# Mutations at the interface of a nanobody and a Deinococcus ABM domain-containing protein

The nanobody covered one face of a helix in the target, an ABM domain-containing protein from Deinococcus, along with nearby loop residues. The helix presented a mixture of nonpolar side chains, histidines and threonines, and the loops added acidic groups.

Target sequence: MRFVLYTELQGEDALHTLRPLLAHCATLPGFEGGELLVSPAQPKLALLQSRWSVDPPALEVEGARSWSFQVIESLGQEIGQEITAAGRPPG

Starting nanobody: EVQLVESGGGLVQPGGSLRLSCAASGYPVSTLIMGWYRQAPGKGREFVAAIVLNGSTYYADSVKGRFTISRDNSKNTVYLQMNSLRAEDTAVYYCAALPLRSPGGFYWGQGTQVTVSS

Computed backbone of the complex, before any changes:
Amino acid sequence: MRFVLYTELQGEDALHTLRPLLAHCATLPGFEGGELLVSPAQPKLALLQSRWSVDPPALEVEGARSWSFQVIESLGQEIGQEITAAGRPPG
Amino acid sequence: EVQLVESGGGLVQPGGSLRLSCAASGYPVSTLIMGWYRQAPGKGREFVAAIVLNGSTYYADSVKGRFTISRDNSKNTVYLQMNSLRAEDTAVYYCAALPLRSPGGFYWGQGTQVTVSS
Repeated sequence: MRFVLYTELQGEDALHTLRPLLAHCATLPGFEGGELLVSPAQPKLALLQSRWSVDPPALEVEGARSWSFQVIESLGQEIGQEITAAGRPPG
Repeated sequence: EVQLVESGGGLVQPGGSLRLSCAASGYPVSTLIMGWYRQAPGKGREFVAAIVLNGSTYYADSVKGRFTISRDNSKNTVYLQMNSLRAEDTAVYYCAALPLRSPGGFYWGQGTQVTVSS
């Protein structure tokens, strides 16, 4: 089972708050990755999107809203196996 | 409420080292997500490093391999060891703390100036 947890925060410190929170999430059981997002139209609105193989954690951050969804379907494209074990990035 | 006091800034030559300290009060640092940020003149604050509850550390790409964040729970203090300093590291460095409980919020220290100059 896979879940996505959204944690939203607004304010002058929203991005600065969510960045270390993402780092903390990476130490918790079932973490599968995440992205830190900002709204180009609303620069003080930040969102942490994190993915989980278990029920997502309850994150207590003052002023933030969190909610989760269960993943029902994923569509992705895996580009060949030419990238080596040392291959990187980006992407 | 968390109070954070940075110290250890100063003037250093390129290639030199400095160690910044951040003394925290109000909460044990072991219960806080702690971090260092910096702000160069005319720029926004940027992330430098974080240490999370279990002691795991994270770094901005620009400082990986040169800077080390650490925590001493007995002194309620977080450190930033900065080695191989470059001119582009010149900034005011801020300690920051995030408690994962109420009352909470994101707390900043007052900042300490680091200047890397020949």

Residues are numbered sequentially along each chain, without an antibody numbering scheme. All structures and outcomes described here were computed from predicted interfaces, and none was measured.

In the starting nanobody, I33 of CDR1 lay against target P20, L21 and H24, while V52, L53, N54 and Y58 of CDR2 covered target A23, H24 and T27. In CDR3, L98, L100 and F106 met the helix, and the G104 backbone hydrogen-bonded to target E62. Framework residues Y37, F47 and W108 engaged target D13, H16 and R19. This sequence served as the first lead, and each design was made from the current lead and compared with it.

## 1. F106Y

F106Y added a hydroxyl to a CDR3 ring that rested on target D13, H16 and T17. Computed binding went down sharply, and the nanobody could no longer be placed reliably. The site may have lacked room or a hydrogen-bond partner for the polar tip.

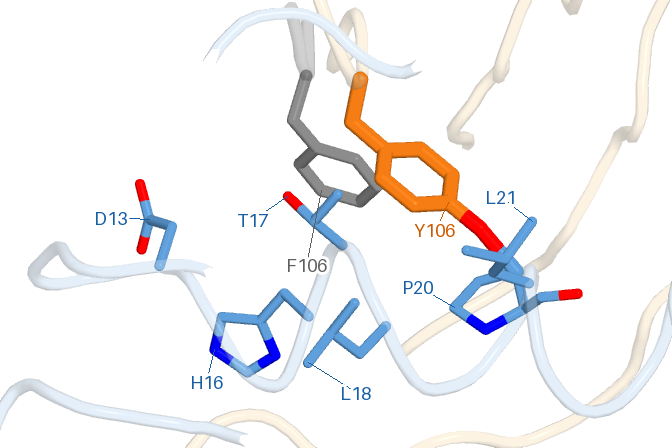
F106Y beside target D13, H16, T17, L18, P20 and L21, with the old side chain in gray, the new one in orange and target residues in blue. Dashes in these pictures mark polar contacts in a single prediction; only those that persist from model to model count as bonds in the text.

## 2. L53Y+Y58V+L98Q

In CDR2, L53 touched target H24, and Y58 lay against target A23 and hydrogen-bonded to its backbone. L98 in CDR3 contacted target T17. With L53Y+Y58V+L98Q, the design was far less likely to bind, by the model, and no dependable binding position emerged. A polar glutamine may have suited the helix face poorly, but its effect could not be separated from the others.

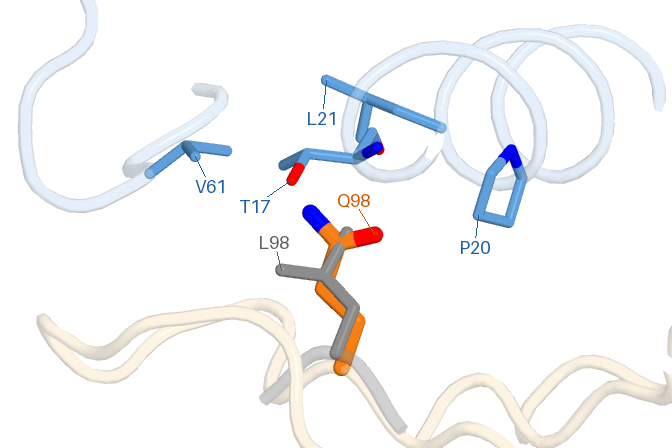
L98Q with target T17, P20, L21 and V61.

## 3. L98I

L98I replaced the CDR3 leucine on target T17 with its isomer. Predicted affinity decreased greatly. I98 still touched T17 and also reached target P20, so the contacts did not explain the loss. Branching next to the backbone may have fitted this position badly.

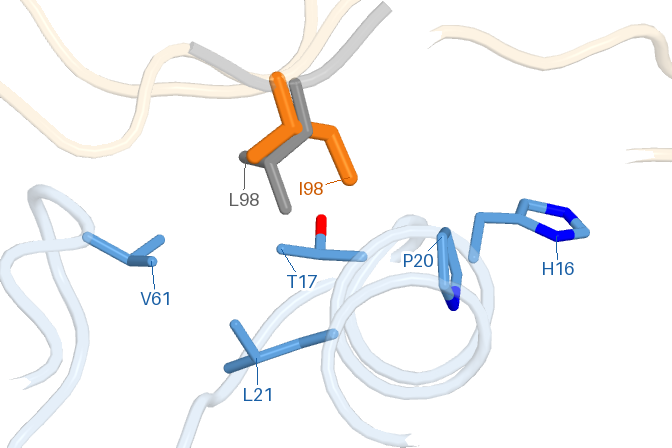
L98I with target H16, T17, P20, L21 and V61.

## 4. Y58I

Y58I substituted the CDR2 tyrosine that both contacted target A23 and hydrogen-bonded to its backbone. The mutation was computed to be unfavorable. I58 stayed against A23 without the hydrogen bond, while the backbone of nanobody R45 gained one to target H16. Losing the tyrosine's bond plausibly carried a cost that the new one did not repay.

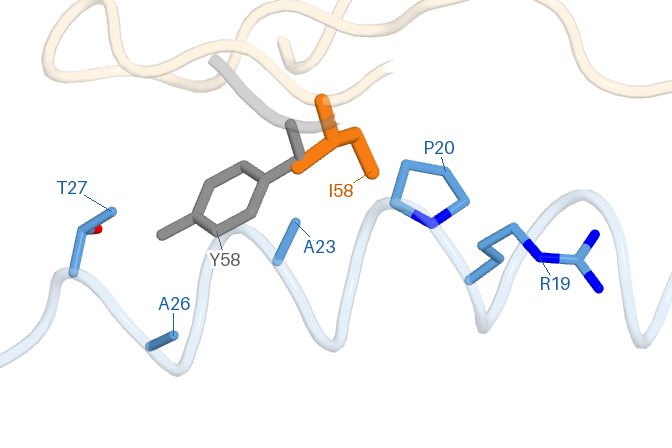
Y58I with target R19, P20, A23, A26 and T27.

## 5. I33T+L98N+G104D

I33T+L98N+G104D altered nanobody I33, which covered target P20, L21 and H24, together with L98 on target T17 and G104, whose backbone bonded to target E62. The modelled interface deteriorated severely, leaving no trustworthy arrangement of the complex. Reduced nonpolar packing and an aspartate near acidic E62 were both possible causes.

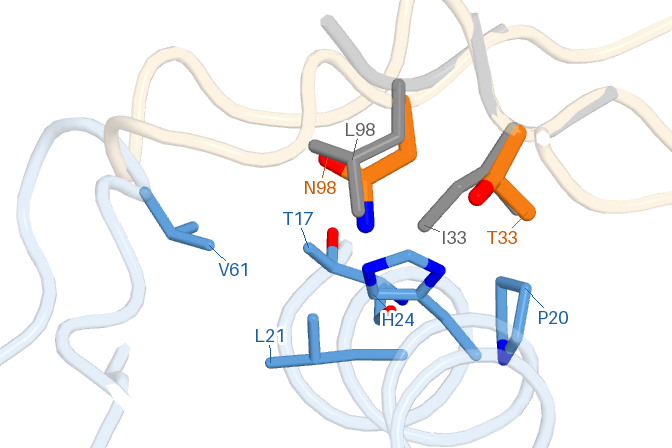
I33T and L98N laid onto the earlier design's pose, with target T17, P20, L21, H24 and V61.

## 6. I33R+Y58F+G104Q

I33R+Y58F+G104Q put a charge in CDR1 over target P20, L21 and H24, removed the hydroxyl from the CDR2 tyrosine on target A23, and enlarged the CDR3 glycine bonded to target E62. Computed binding went far down, and the nanobody's placement became uncertain. Arginine may have been too large and polar for its patch, although no single mutation could be blamed.

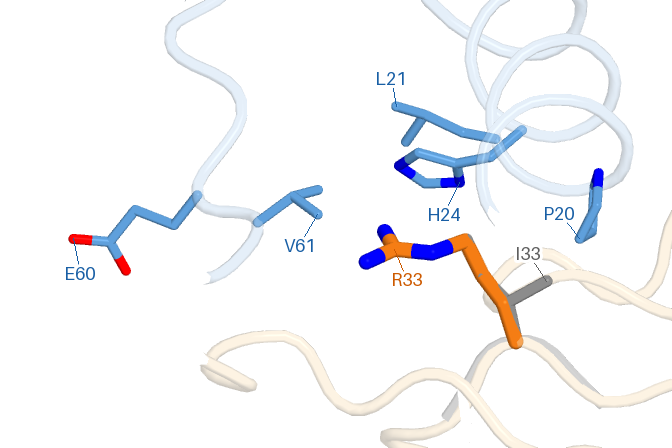
I33R laid onto the earlier design's pose, with target P20, L21, H24, E60 and V61.

## 7. Y58T+R101G+F106L

Y58T+R101G+F106L shortened side chains in CDR2 and CDR3. Y58 had engaged target A23, R101 had only grazed target E60, and F106 had rested on target D13, H16 and T17. Predicted affinity increased, and this design became the current lead.

G101 formed a backbone-to-backbone hydrogen bond with E60, and nanobody L98 reached target V61. T58 remained on A23 without a hydrogen bond, and L106 kept only H16. Glycine's flexibility may have let CDR3 pair with the target loop and offset the lost contacts, but none of these mutations was tested alone.

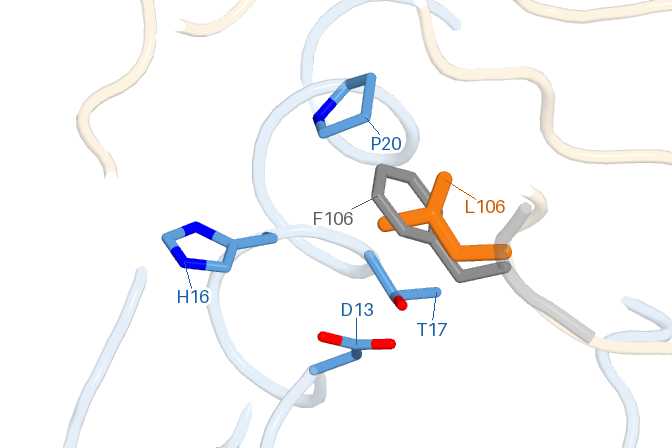
F106L with target D13, H16, T17 and P20.

## 8. G104R

G104R placed a positive side chain on the CDR3 residue whose backbone hydrogen-bonded to target E62. The modelled interface deteriorated. Despite their opposite charges, R104 hardly met E62, and both the hydrogen bond and the contact of nanobody L98 with target V61 disappeared. The bond probably relied on a loop shape that glycine adopted more easily.

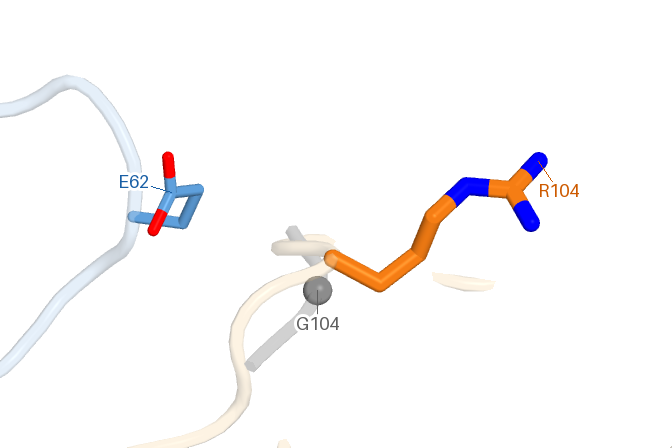
G104R with target E62.

## 9. A50M+G101N+P103Y

A50M+G101N+P103Y enlarged A50 in CDR2 and G101 and P103 in CDR3. A50 and P103 had brushed target P20 and E62, respectively, while G101 had paired with the backbone of target E60. The combination was computed to be unfavorable.

M50 lay against target R19, P20 and A23, N101 bonded backbone to backbone with E60 and E62, and Y103 remained marginal. Nanobody L98 also gained P20. However, nanobody I33, V52 and T58 lost target L21, H24 and A23, respectively, suggesting that the added bulk displaced existing packing.

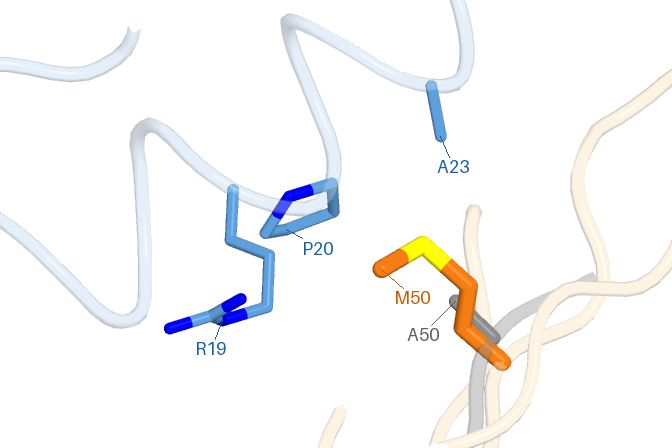
A50M with target R19, P20 and A23.

## 10. L98F

L98F introduced an aromatic ring where the CDR3 leucine touched target T17 and V61. By the model, the design was much less likely to bind. F98 kept T17 and exchanged V61 for target P20. Nanobody I33 lost target L21, and L106 gained target D13. Together with L98I, this suggested that leucine's shape mattered beyond its hydrophobicity.

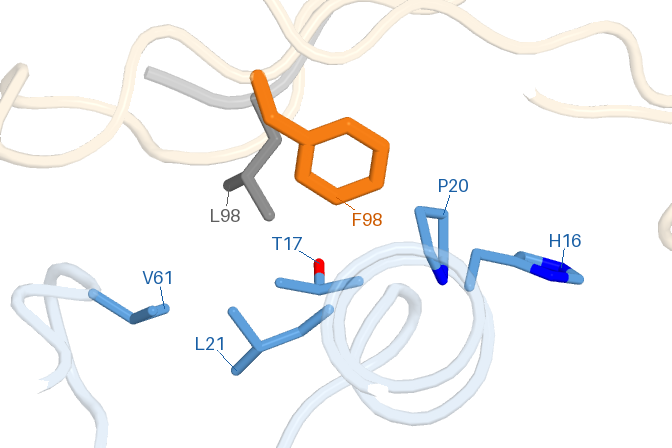
L98F with target H16, T17, P20, L21 and V61.

## 11. T31S

T31S removed a methyl group from a CDR1 residue with no consistent target contact. Computed binding was essentially unchanged, and the current lead was kept. S31 likewise made no lasting contact, which probably explained the tolerance. Nanobody L98 lost target V61 at no evident cost.

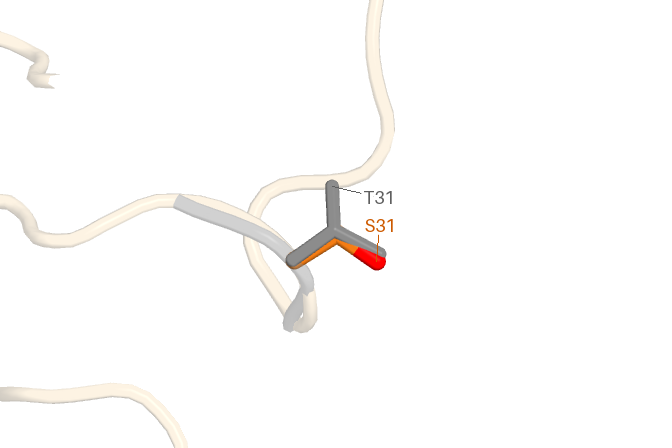
T31S, with no target residue near enough to be drawn.

## 12. N54I

N54I made the CDR2 residue against target T27 nonpolar. Predicted affinity decreased. I54 still touched T27, and nanobody L98 lost target V61. That same loss had been harmless with T31S, so the contacts offered no clear explanation. Asparagine may have better suited the CDR2 turn or a partly exposed position.

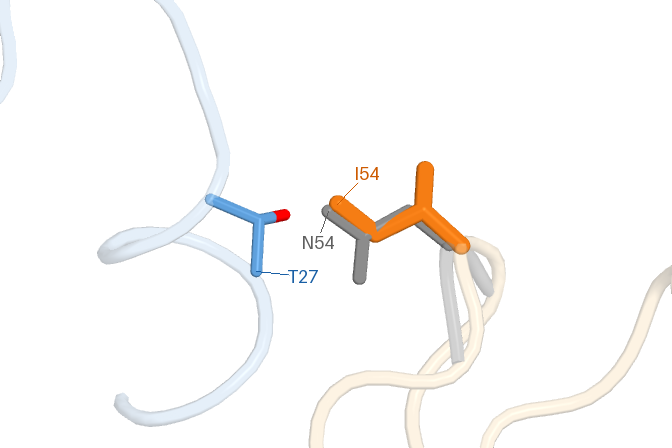
N54I with target T27.

## 13. I33L

I33L moved the branch point of the CDR1 side chain covering target P20, L21 and H24. The modelled interface held about level, and the mutation was not carried forward. L33 preserved those contacts, and nanobody L106 gained target T17. This patch apparently accepted either aliphatic shape.

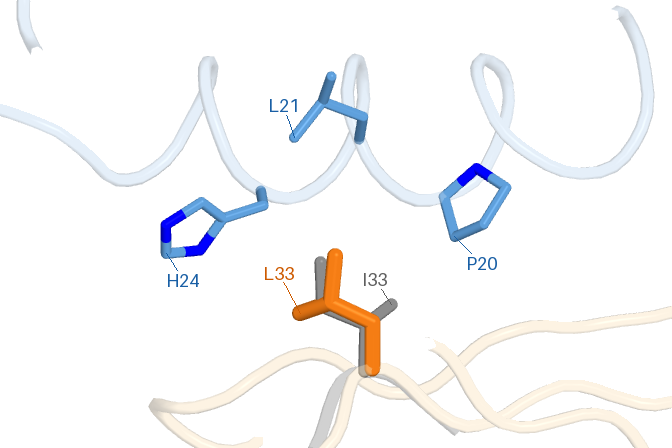
I33L with target P20, L21 and H24.

## 14. P99R

P99R replaced a CDR3 proline that made only glancing contact with target E60. Computed binding went up, and the design became the current lead.

R99 itself had no persistent target contact, but the packing around it shifted. Nanobody L98 exchanged target V61 for L21, and L106 regained target D13 and T17. Nanobody I33 and L100 lost target L21 and H24, respectively. Removing proline's backbone constraint may have let CDR3 settle differently on the helix, and a positive charge near the acidic loop may also have helped.

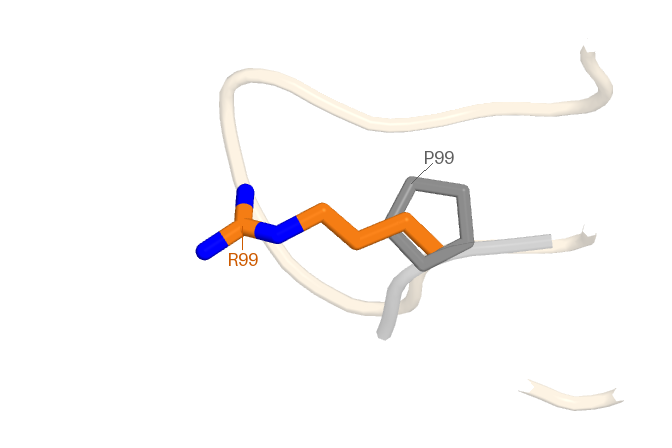
P99R, with no target residue near enough to be drawn.

## 15. S56E

S56E lengthened and charged a CDR2 residue that skimmed target T27. Predicted affinity stayed about the same, and the current lead was retained. E56 now rested against T27, but this peripheral contact seemed to add little.

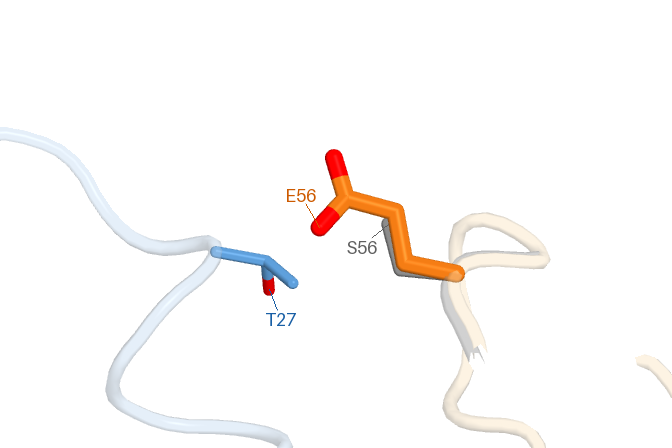
S56E with target T27.

## 16. L106R

L106R put a long, charged side chain at the CDR3 position covering target D13, H16 and T17. It was computed to be strongly unfavorable.

R106 kept T17 but left D13 and H16, touching target L9 and forming hydrogen bonds with target E62. Nanobody R45 gained a salt bridge with D13, L100 met target L21, and the S102 backbone bonded to target E60. These additions apparently could not replace nonpolar packing on H16, consistent with the result for the polar-tipped F106Y.

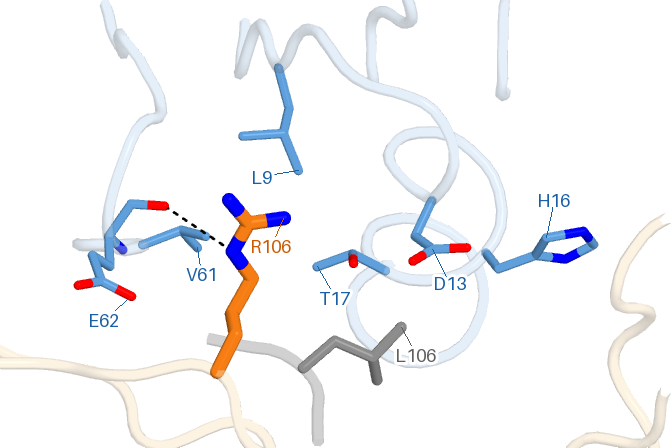
L106R with target L9, D13, H16, T17, V61 and E62.

## The final nanobody

Design 14 was the best overall and carried Y58T+P99R+R101G+F106L. Its predicted binding was far better than that of the starting nanobody. Its interface was modelled with confidence and included a hydrogen bond from nanobody S102 to target E62.

Final sequence: EVQLVESGGGLVQPGGSLRLSCAASGYPVSTLIMGWYRQAPGKGREFVAAIVLNGSTTYADSVKGRFTISRDNSKNTVYLQMNSLRAEDTAVYYCAALRLGSPGGLYWGQGTQVTVSS

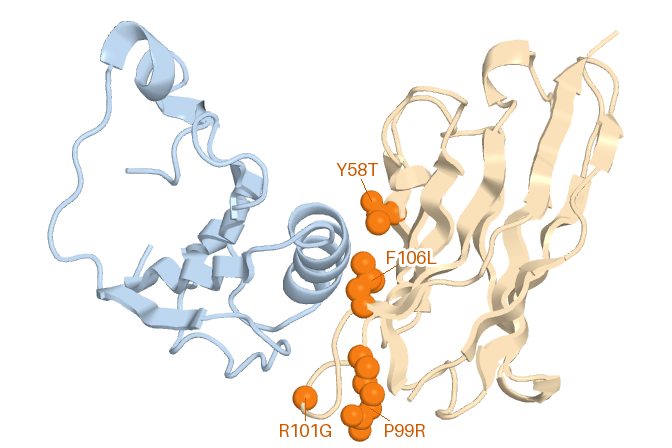
The final complex, with the target in pale blue, the nanobody in pale orange and side chains that differ from the start as orange spheres.

## What the predictions favored

Along the target helix, the predictions favored nonpolar side chains of suitable shape. Nanobody position 98 did best with leucine, against target T17 and L21. Position 106 accommodated leucine or phenylalanine over target D13, H16 and T17, and position 33 accepted isoleucine or leucine over target P20 and H24. Framework Y37, F47 and W108 and CDR2 V52 and L53 kept their contacts in the final design, although none was mutated alone.

At the target's acidic loop, the favored design used backbone hydrogen bonds from nanobody G101 and G104, with arginine preferred to proline at 99. In CDR2, asparagine was preferred to isoleucine at 54, and threonine at 58 was supported only in combination.

The predictions argued against isoleucine or phenylalanine at nanobody position 98, tyrosine or arginine at 106, arginine at 104, and isoleucine at 58. Combinations that placed polar residues at 33 or 98 also fared badly. Extra contacts alone did not ensure higher predicted affinity, particularly when existing packing on the helix was lost.